Our target is a four-helix bundle protein from Archaea, possibly one domain of a longer chain, and the binder is a nanobody, a single antibody domain that reaches its target mainly through three loops, CDR1 to CDR3. Residues are numbered sequentially along each chain shown, not by an antibody scheme.

Target sequence: MQDFKKLKVWQESRELVKEIYKITEKFPMNEQYGITSQMRRAVTSISANIAEGCGKATQKEFRRFLVIANGSNKEVENFLIISNDLGYVNGVQLGEISQRYEKIGKMLTSLIKKLR

Starting binder sequence: EVQLVESGGGLVQPGGSLRLSCAASGFTVSTYIMAWFRQAPGKEREGVSGILSEFGVIYYADSVKGRFTISSDNAKNTVYLQMNSLRPEDTAVYYCAREKEDFSDILDASGYAYWGKGTLVTVSS

Predicted structure:
Amino acid sequence: MQDFKKLKVWQESRELVKEIYKITEKFPMNEQYGITSQMRRAVTSISANIAEGCGKATQKEFRRFLVIANGSNKEVENFLIISNDLGYVNGVQLGEISQRYEKIGKMLTSLIKKLR
Amino acid sequence: EVQLVESGGGLVQPGGSLRLSCAASGFTVSTYIMAWFRQAPGKEREGVSGILSEFGVIYYADSVKGRFTISSDNAKNTVYLQMNSLRPEDTAVYYCAREKEDFSDILDASGYAYWGKGTLVTVSS
């Protein structure tokens, strides 16, 4: 079992959660149960699945949860692009946040390969 | 060329502590899975602990969990094994190892291609 608090990809995902919650505070109220809710669910699933995987007894099970977390990371990318299309997130904001989810994606992909 | 040089072994009484060092050259420690293995006389080599410091991944064998701590100093390209609360059954030659590329099982010796010469740890009254 892993201590998820020491896992660097979890630490990065924790920061992404904060960034997403902050940026969605300014989204229109009519998105409260729409894209705001969906984006917050997706981003918290990244960190939650990493942490859950760290609690598993085998490397195979750990890897499996990292694959799920990577899917959630892609979901966040999707919602941010859509939010930019809708005018909720400008290009500068998108560019800044994209560095974080791209880094998480690279870390997850690399770690998943190492754990085969 | 890849080289791994262990140090820090010695004779210690039960309950004592030792710190093993593995100085690596020819590659960057932080980007590879590094591990400590041990082999007692007449026994098979067994995994003790592993680290992939780039990602903060650490594994311990159940027999050493809570007593041993693996770490790395990436600036010195060195991996450490802090061994506390030592027991006579910890007596072994301790080896530092680096993974083969495309490897996935951190505590299985078959996943490692580069080995140090080992350092002897003896725990005896």
């Amino acid at each position: 079992m892993q201590d998820f608090k020491k896992l660097k990809v979890w630490q990065e995902s924790r920061e992404l959660v904060k960034e997403i919650y902050k940026i969605t505070e300014k989204f229109p109220m009519n998105e409260q149960y729409g894209i705001t809710s969906q984006m917050r669910r997706a981003v918290t699933s990244i960190s939650a699945n990493i942490a859950e995987g760290c609690g598993k007894a085998t490397q195979k099970e750990f890897r499996r949860f990292l694959v799920i977390a990577n899917g959630s990371n892609k979901e966040v990318e999707n919602f941010l692009i859509i939010s930019n299309d809708l005018g909720y997130v400008n290009g500068v904001q998108l560019g800044e946040i994209s560095q974080r989810y791209e880094k998480i994606g690279k870390m997850l992909t690399s770690l998943i390969k190492k754990l085969r | 060329e890849v080289q791994l040089v262990e140090s820090g072994g010695g004779l210690v009484q039960p309950g004592g502590s030792l710190r093993l060092s593995c100085a690596a050259s020819g590659f960057t420690v932080s980007t590879y899975i590094m591990a400590w293995f041990r082999q007692a006389p007449g026994k098979e080599r067994e995994g003790v602990s592993g680290i992939l410091s780039e990602f903060g991944v650490i594994y311990y064998a159940d027999s050493v969990k809570g007593r041993f701590t693996i770490s790395s100093d990436n600036a010195k390209n060195t991996v450490y094994l802090q061994m506390n609360s030592l027991r006579p059954e910890d007596t072994a030659v301790y080896y530092c190892a680096r993974e083969k590329e495309d490897f996935s099982d951190i505590l299985d010796a078959s996943g490692y291609a580069y080995w140090g010469k080992g350092t002897l740890v003896t725990v005896s009254s």

The site combines helical residues (Lys8, Gln59, Met107, Ser110, Leu111, Lys114) with loop residues (Gln2, Leu7, Arg116). It is a greasy patch edged by positive charge. In the starting model, the binder's CDR2 covers most of it: Leu52 rests on the target's Lys114, Phe55 on Met107, Ser110 and Leu111, Val57 on Leu7 and Leu111, and Tyr59 on Gln2 and Gln59. The backbones of Ser53 and Phe55 hydrogen-bond to Lys8, and that of Ile58 to Gln2. From CDR3, Glu99 and Asp102 form salt bridges with Lys114 and Arg116, while Ile106 sits against Gln59.

All of this is computed: the structures are models and the outcomes come from a model's scoring of the interface, with nothing measured in a laboratory. Each round tests substitutions on the best design so far, which we call the baseline.

The first round makes the substitution I58L in CDR2, and it is predicted to be neutral, so the baseline stays. Ile58 meets the target through its backbone, which hydrogen-bonds to Gln2, and Leu58 keeps that bond. The two side chains are similarly greasy, so little change is unsurprising.

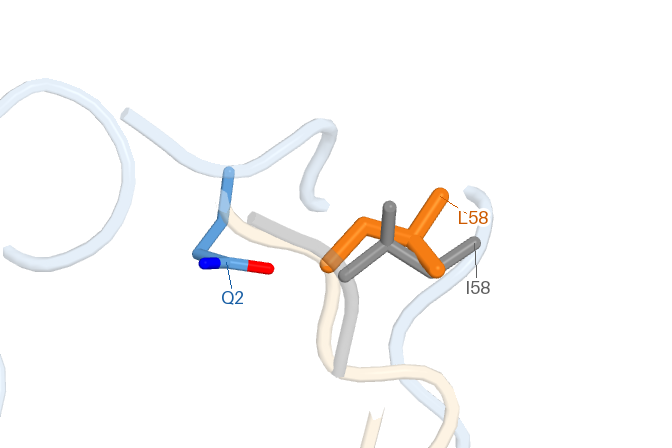
Close-up of I58L near the target's Gln2, with the old side chain in gray, the new one in orange and the target in blue. Throughout, dashed lines are the polar contacts of just the one model drawn; some don't hold up in repeat predictions, and the text doesn't count them.

The next round pairs Y59F in CDR2 with F103Q in CDR3. The pair is predicted to bind better and becomes the new baseline. Tyr59 lay on the target's Gln2 and Gln59; Phe59 keeps Gln59 and adds Leu115, while neighboring Val57 gains Phe62. At 103, Phe only grazed Lys114, and Gln lies lightly along Lys113 to Arg116. Losing a polar hydroxyl beside greasy Leu115 may help, but the two changes come together, so neither earns the credit alone.

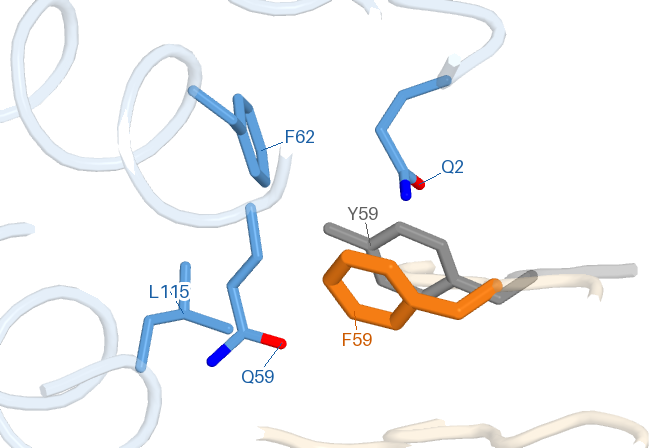
Close-up of Y59F with the target's Gln2, Gln59, Phe62 and Leu115.

Now F59Y, which restores the tyrosine, is joined to I106L in CDR3. The calculation disfavors this pair, and the baseline stands. Phe59 packs on the target's Gln59 and Leu115; Ile106 packs on Gln59 and hydrogen-bonds to it through its backbone. The model gives neither replacement a dependable position. The returning hydroxyl may be unwelcome, but the round cannot separate it from the change at 106.

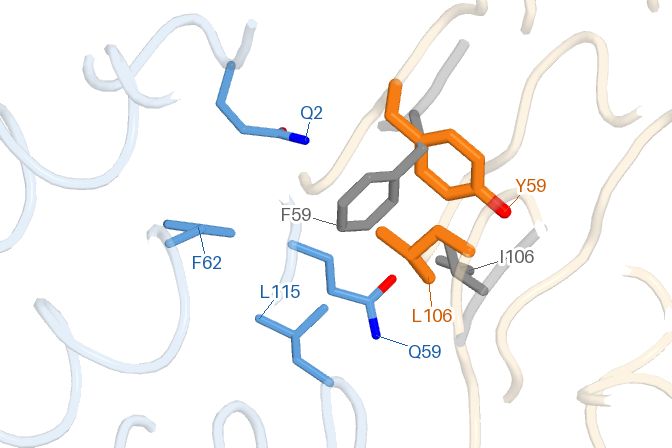
Close-up of F59Y + I106L with the target's Gln2, Gln59, Phe62 and Leu115.

T31D + V57W joins CDR1 to CDR2, and a loss is predicted; the baseline is kept. Thr31 only brushes the target's Lys114, whereas Val57 nestles among Leu7, Phe62 and Leu111. Neither new side chain is placed reliably. Tryptophan is much larger than valine and may not fit there, though the share owed to Asp31 is unknown.

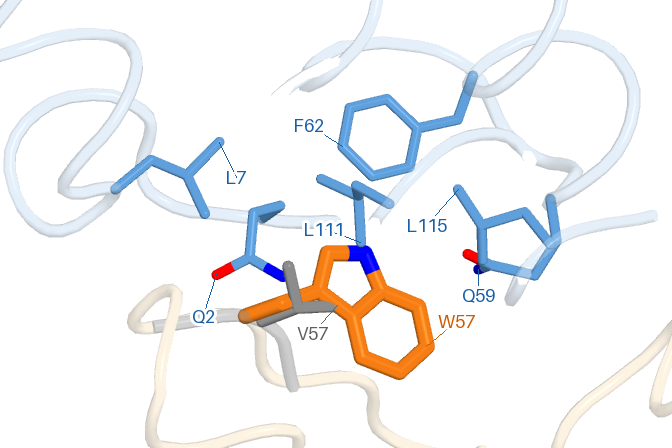
Close-up of V57W with the target's Leu7, Phe62, Leu111 and neighboring residues.

In CDR3, S104N is tolerated, with no real change predicted and no change of baseline. Ser104 sits loosely near the target's Gln59 and Arg116. Asn104 shows a backbone hydrogen bond to Gln59, yet this extra contact brings no predicted benefit. Both side chains are polar and uncharged, which may be why the swap matters so little.

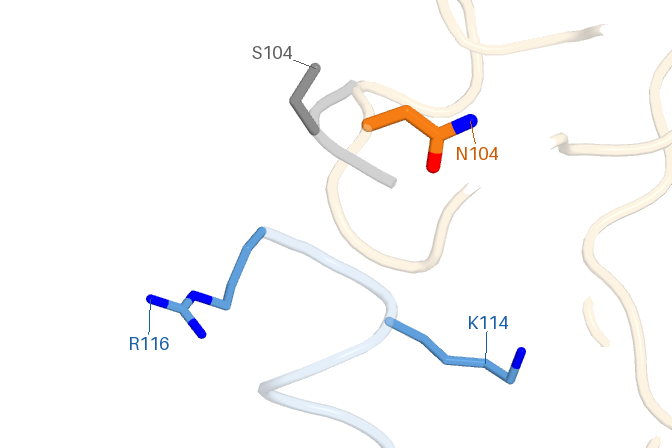
Close-up of S104N with the target's Lys114 and Arg116.

Back at position 58, I58R puts a long, charged side chain where a greasy one was. By the model, it is neither more nor less likely to bind, and the baseline carries on. As with leucine, the backbone bond to the target's Gln2 survives. The side chain seems to have room here, and its polarity seems to matter little.

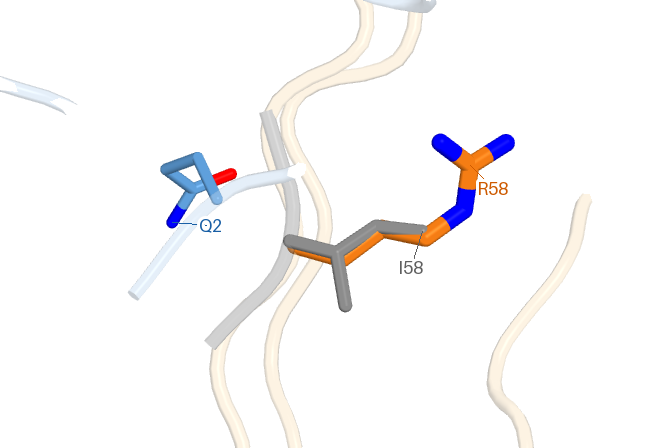
Close-up of I58R with the target's Gln2.

V57T + F59L alters two neighbors in CDR2, and the predicted loss is large. The baseline is unchanged. Val57 had packed on the target's Leu7, Phe62 and Leu111, and Phe59 on Gln59 and Leu115; the model is unsure where either replacement goes. Threonine brings a polar hydroxyl to a greasy pocket, and leucine gives up an aromatic ring. Either could hurt, and the pair does not say which dominates.

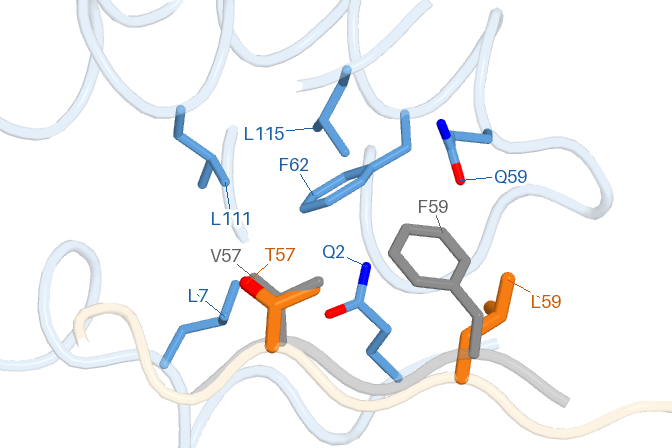
Close-up of V57T + F59L with the target's Leu7, Gln59, Phe62, Leu111 and Leu115.

Q103F + I106N works on CDR3, returning Phe to 103 and placing a polar residue at 106. It is predicted to bind worse, so the baseline remains. Gln103 had lain lightly against the target's stretch from Lys113 to Arg116, and Ile106 had packed on Gln59. Neither new side chain settles with confidence. Asn106 gives up greasy surface, a plausible cost, but the blame cannot be divided.

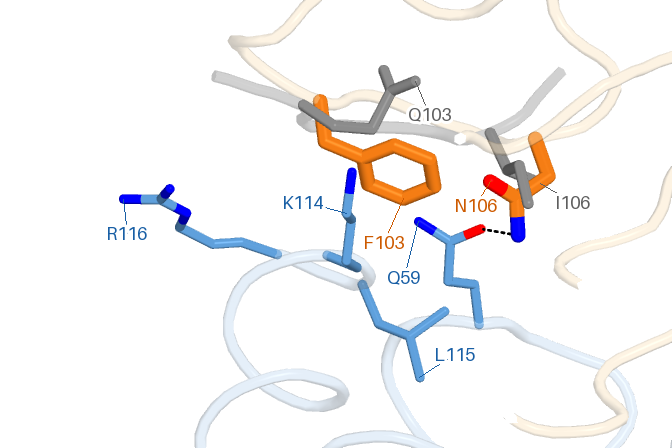
Close-up of Q103F + I106N with the target's Gln59, Lys114, Leu115 and Arg116.

F59E stands alone, which makes it informative: it is predicted to be severely damaging, and the baseline holds. The aromatic ring against the target's Gln59 and Leu115 is replaced by a negative charge that the model cannot place. A charge is poorly suited to a spot beside leucine, which probably explains much of the loss.

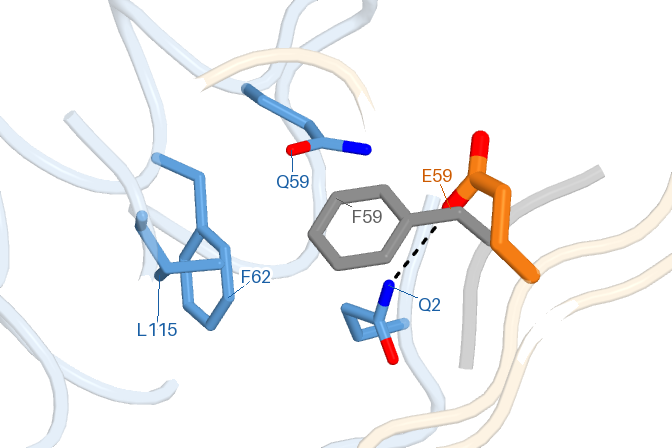
Close-up of F59E with the target's Gln2, Gln59, Phe62 and Leu115.

G56E gives a side chain to a CDR2 glycine that has none. The calculation disfavors it, and the baseline does not move. Gly56 sits lightly beside the target's Gln2, Lys6 and Leu7, and Glu56 has no trustworthy placement. Since a negative charge near Lys6 ought to be welcome, added bulk is the likelier problem.

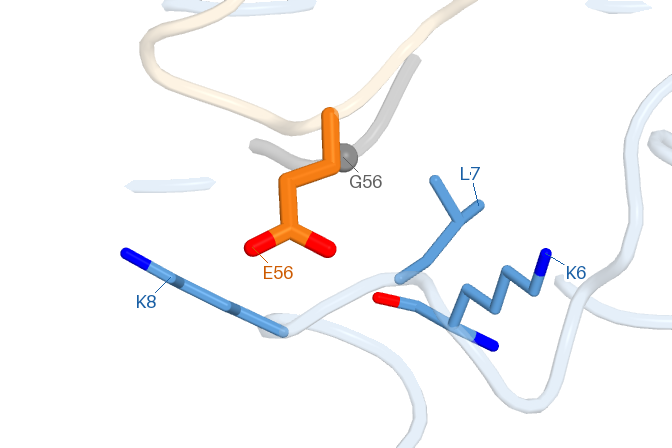
Close-up of G56E with the target's Lys6, Leu7 and Lys8.

V57I adds just one carbon, yet a loss is predicted, and the baseline stays. Val57 fits among the target's Leu7, Phe62 and Leu111, while Ile57 is not placed with confidence. Both residues are greasy, so polarity is not the issue; the pocket may simply have little spare room.

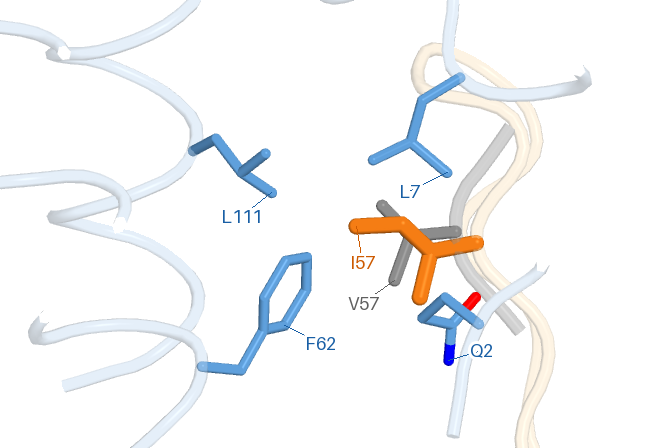
Close-up of V57I with the target's Leu7, Phe62, Leu111 and Gln2.

V57I + F59Y repeats that substitution and adds the tyrosine. The predicted loss is now large, and the baseline is retained. Confident packing on the target's Leu7, Phe62 and Leu111 from 57, and on Gln59 and Leu115 from 59, is gone. Because V57I alone costs less, Tyr59 appears to add harm here, in keeping with a preference for phenylalanine.

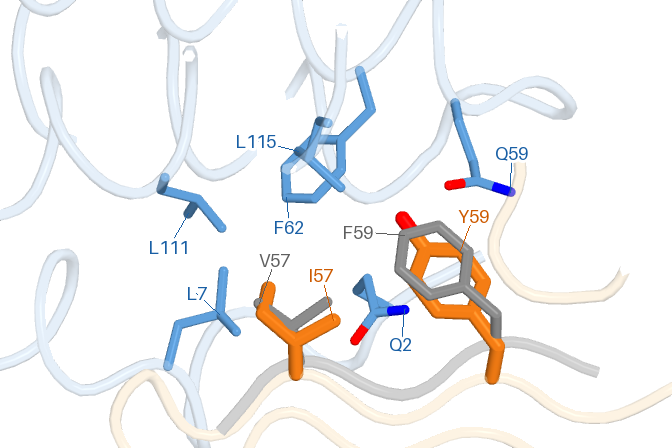
Close-up of V57I + F59Y with the target's Leu7, Gln59, Phe62, Leu111 and Leu115.

L52D places an acid in CDR2 opposite a lysine. It is nonetheless predicted to bind far worse, and the baseline stands. Leu52 packs on the target's Lys114, and the model finds no reliable home for Asp52. Opposite charges attract, but a lysine also has a long greasy stem, and leucine probably suits that better than a short, charged side chain does.

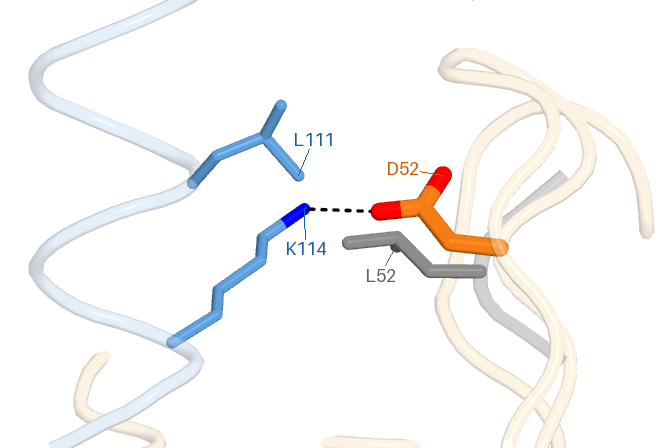
Close-up of L52D with the target's Leu111 and Lys114.

E54R + S104N spans CDR2 and CDR3, with a large loss predicted and the baseline kept. Glu54 hovers near the target's Lys8, and Ser104 near Gln59 and Arg116; neither replacement is confidently posed. S104N alone made no difference, so suspicion falls on Arg54, whose positive charge would face that of Lys8, although an effect of the combination remains possible.

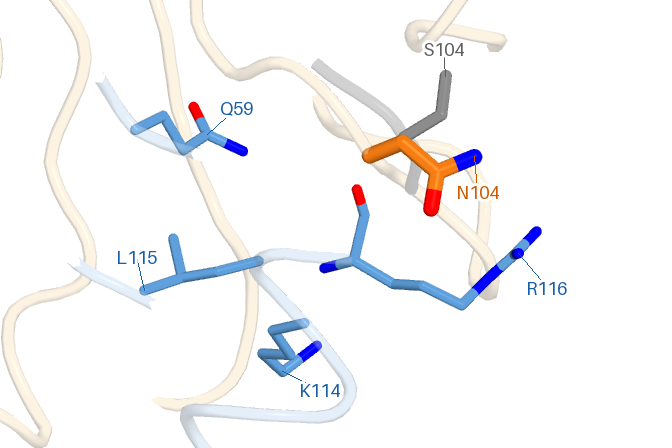
Close-up of S104N with the target's Gln59, Lys114, Leu115 and Arg116.

E99P removes an acid from CDR3, and with it a salt bridge to the target's Lys114. Even so, a large gain is predicted, and this design becomes the baseline. Pro99 itself has no lasting contact. Instead, Asp102 now packs on Lys114, and the backbone of Gln103 hydrogen-bonds to Gln59 and Lys114. Proline is a rigid residue and may help the loop settle, but the contacts do not prove it.

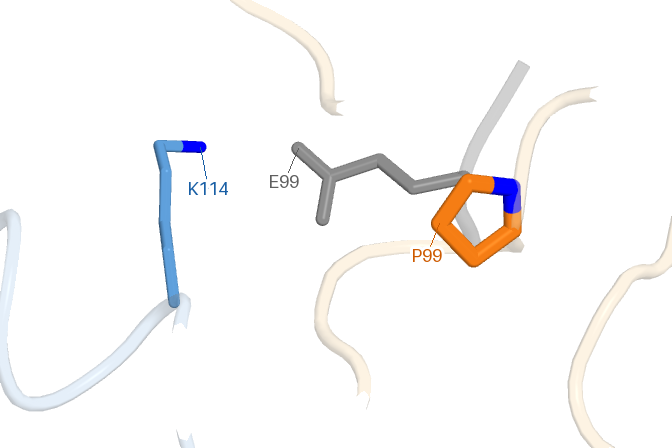
Close-up of E99P with the target's Lys114.

I58S returns to a position that has accepted both leucine and arginine. Serine, however, is predicted to be damaging, and the baseline is unchanged. The backbone bond to the target's Gln2 persists, so the listed contacts do not explain the loss. Serine is much smaller than the other three, which hints that some bulk is useful here.

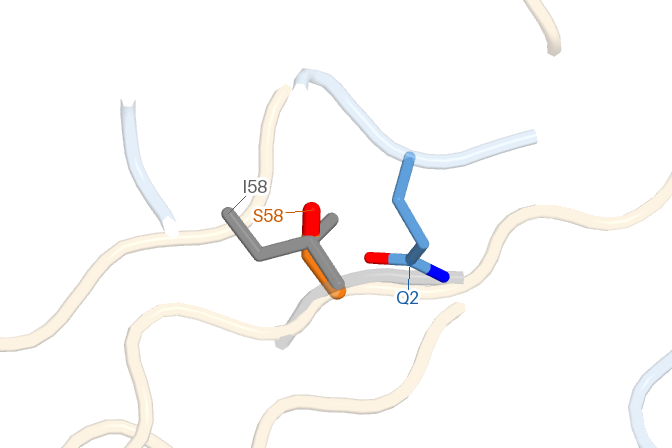
Close-up of I58S with the target's Gln2.

F55D tests the aromatic residue at the center of CDR2, and the model predicts a large loss; the baseline stays. Phe55 packs on the target's Met107, Ser110, Leu111 and Lys114, and its backbone bonds to that of Lys8. Asp55 keeps only Leu111 and gains a salt bridge with Lys114, as does Glu54. Backbone bonds from Thr31 to Lys114 and from Ser53 to Lys8 disappear too. The new charge pairs evidently do not make up for the lost greasy surface and backbone bonds.

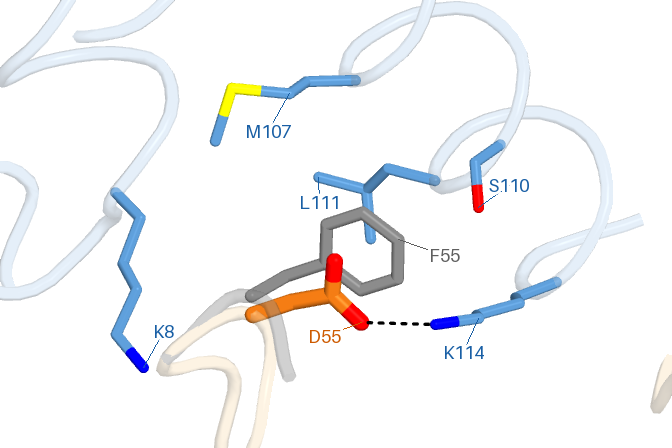
Close-up of F55D with the target's Lys8, Met107, Ser110, Leu111 and Lys114.

S104A trims a hydroxyl from CDR3. It is predicted to be advantageous and is carried forward as the baseline. The backbone at 104 keeps its bond to the target's Gln59 and gains one with the backbone of Lys114, while Gln103 gives up its own backbone bonds to those two residues and packs on Lys113 and Arg116. Asp102 leaves Arg116 and forms a salt bridge with Lys114. Small, nonpolar alanine may suit this arrangement, though the contacts shift too widely to single out a cause.

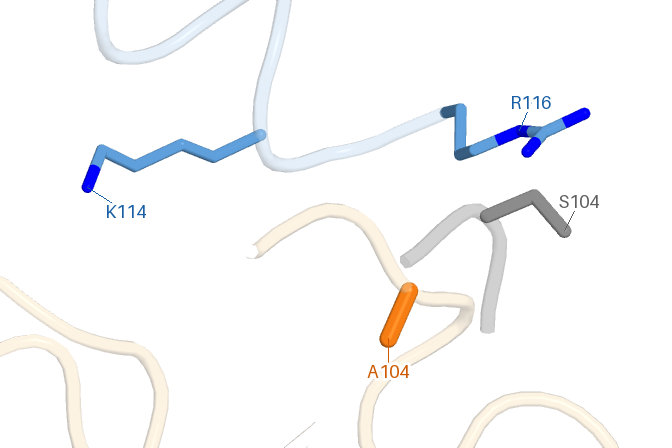
Close-up of S104A with the target's Lys114 and Arg116, the old binder laid onto the new pose.

The last baseline is the best design overall, combining Y59F, F103Q, E99P and S104A. Its predicted gain over the starting binder is large, and its modelled interface is confident.

Final binder sequence: EVQLVESGGGLVQPGGSLRLSCAASGFTVSTYIMAWFRQAPGKEREGVSGILSEFGVIFYADSVKGRFTISSDNAKNTVYLQMNSLRPEDTAVYYCARPKEDQADILDASGYAYWGKGTLVTVSS

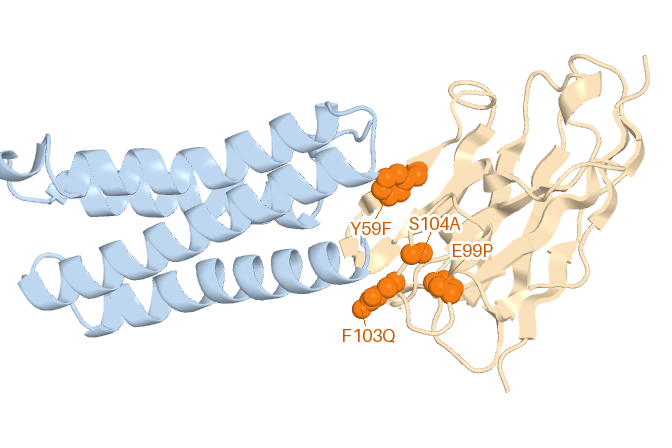
The whole final complex, with the target in pale blue, the binder in pale orange and the side chains that differ from the start as orange spheres.

What does this target want from a binder? The predictions favor a greasy CDR2 core. Phe55 belongs over Met107, Ser110, Leu111 and the stem of Lys114, and Leu52 also belongs on that lysine. Position 57 wants valine's compact, greasy shape: isoleucine loses on its own, and threonine and tryptophan appear only in losing pairs. Position 59 favors an aromatic side chain without a hydroxyl, against Gln59, Phe62 and Leu115; glutamate there is clearly disfavored, while the case against tyrosine rests on combinations. Position 58 accepts leucine or arginine but not serine, and Gly56 is best left bare.

In CDR3, proline at 99 and alanine at 104 are favored, with Asp102 answering the positive charge of Lys114. Gln103 arrived in a winning pair, and Ile106 was changed only in losing pairs, so keeping both is sensible but less certain. The main thing to avoid is adding acids merely because lysines are near: at 52, 55 and 59 an acid replaces greasy contact, and each time a large loss is predicted. An arginine at 54, close to Lys8, also looks unwise. Here charge seems to help at the edge of the site, after the greasy surfaces and backbone bonds are in place.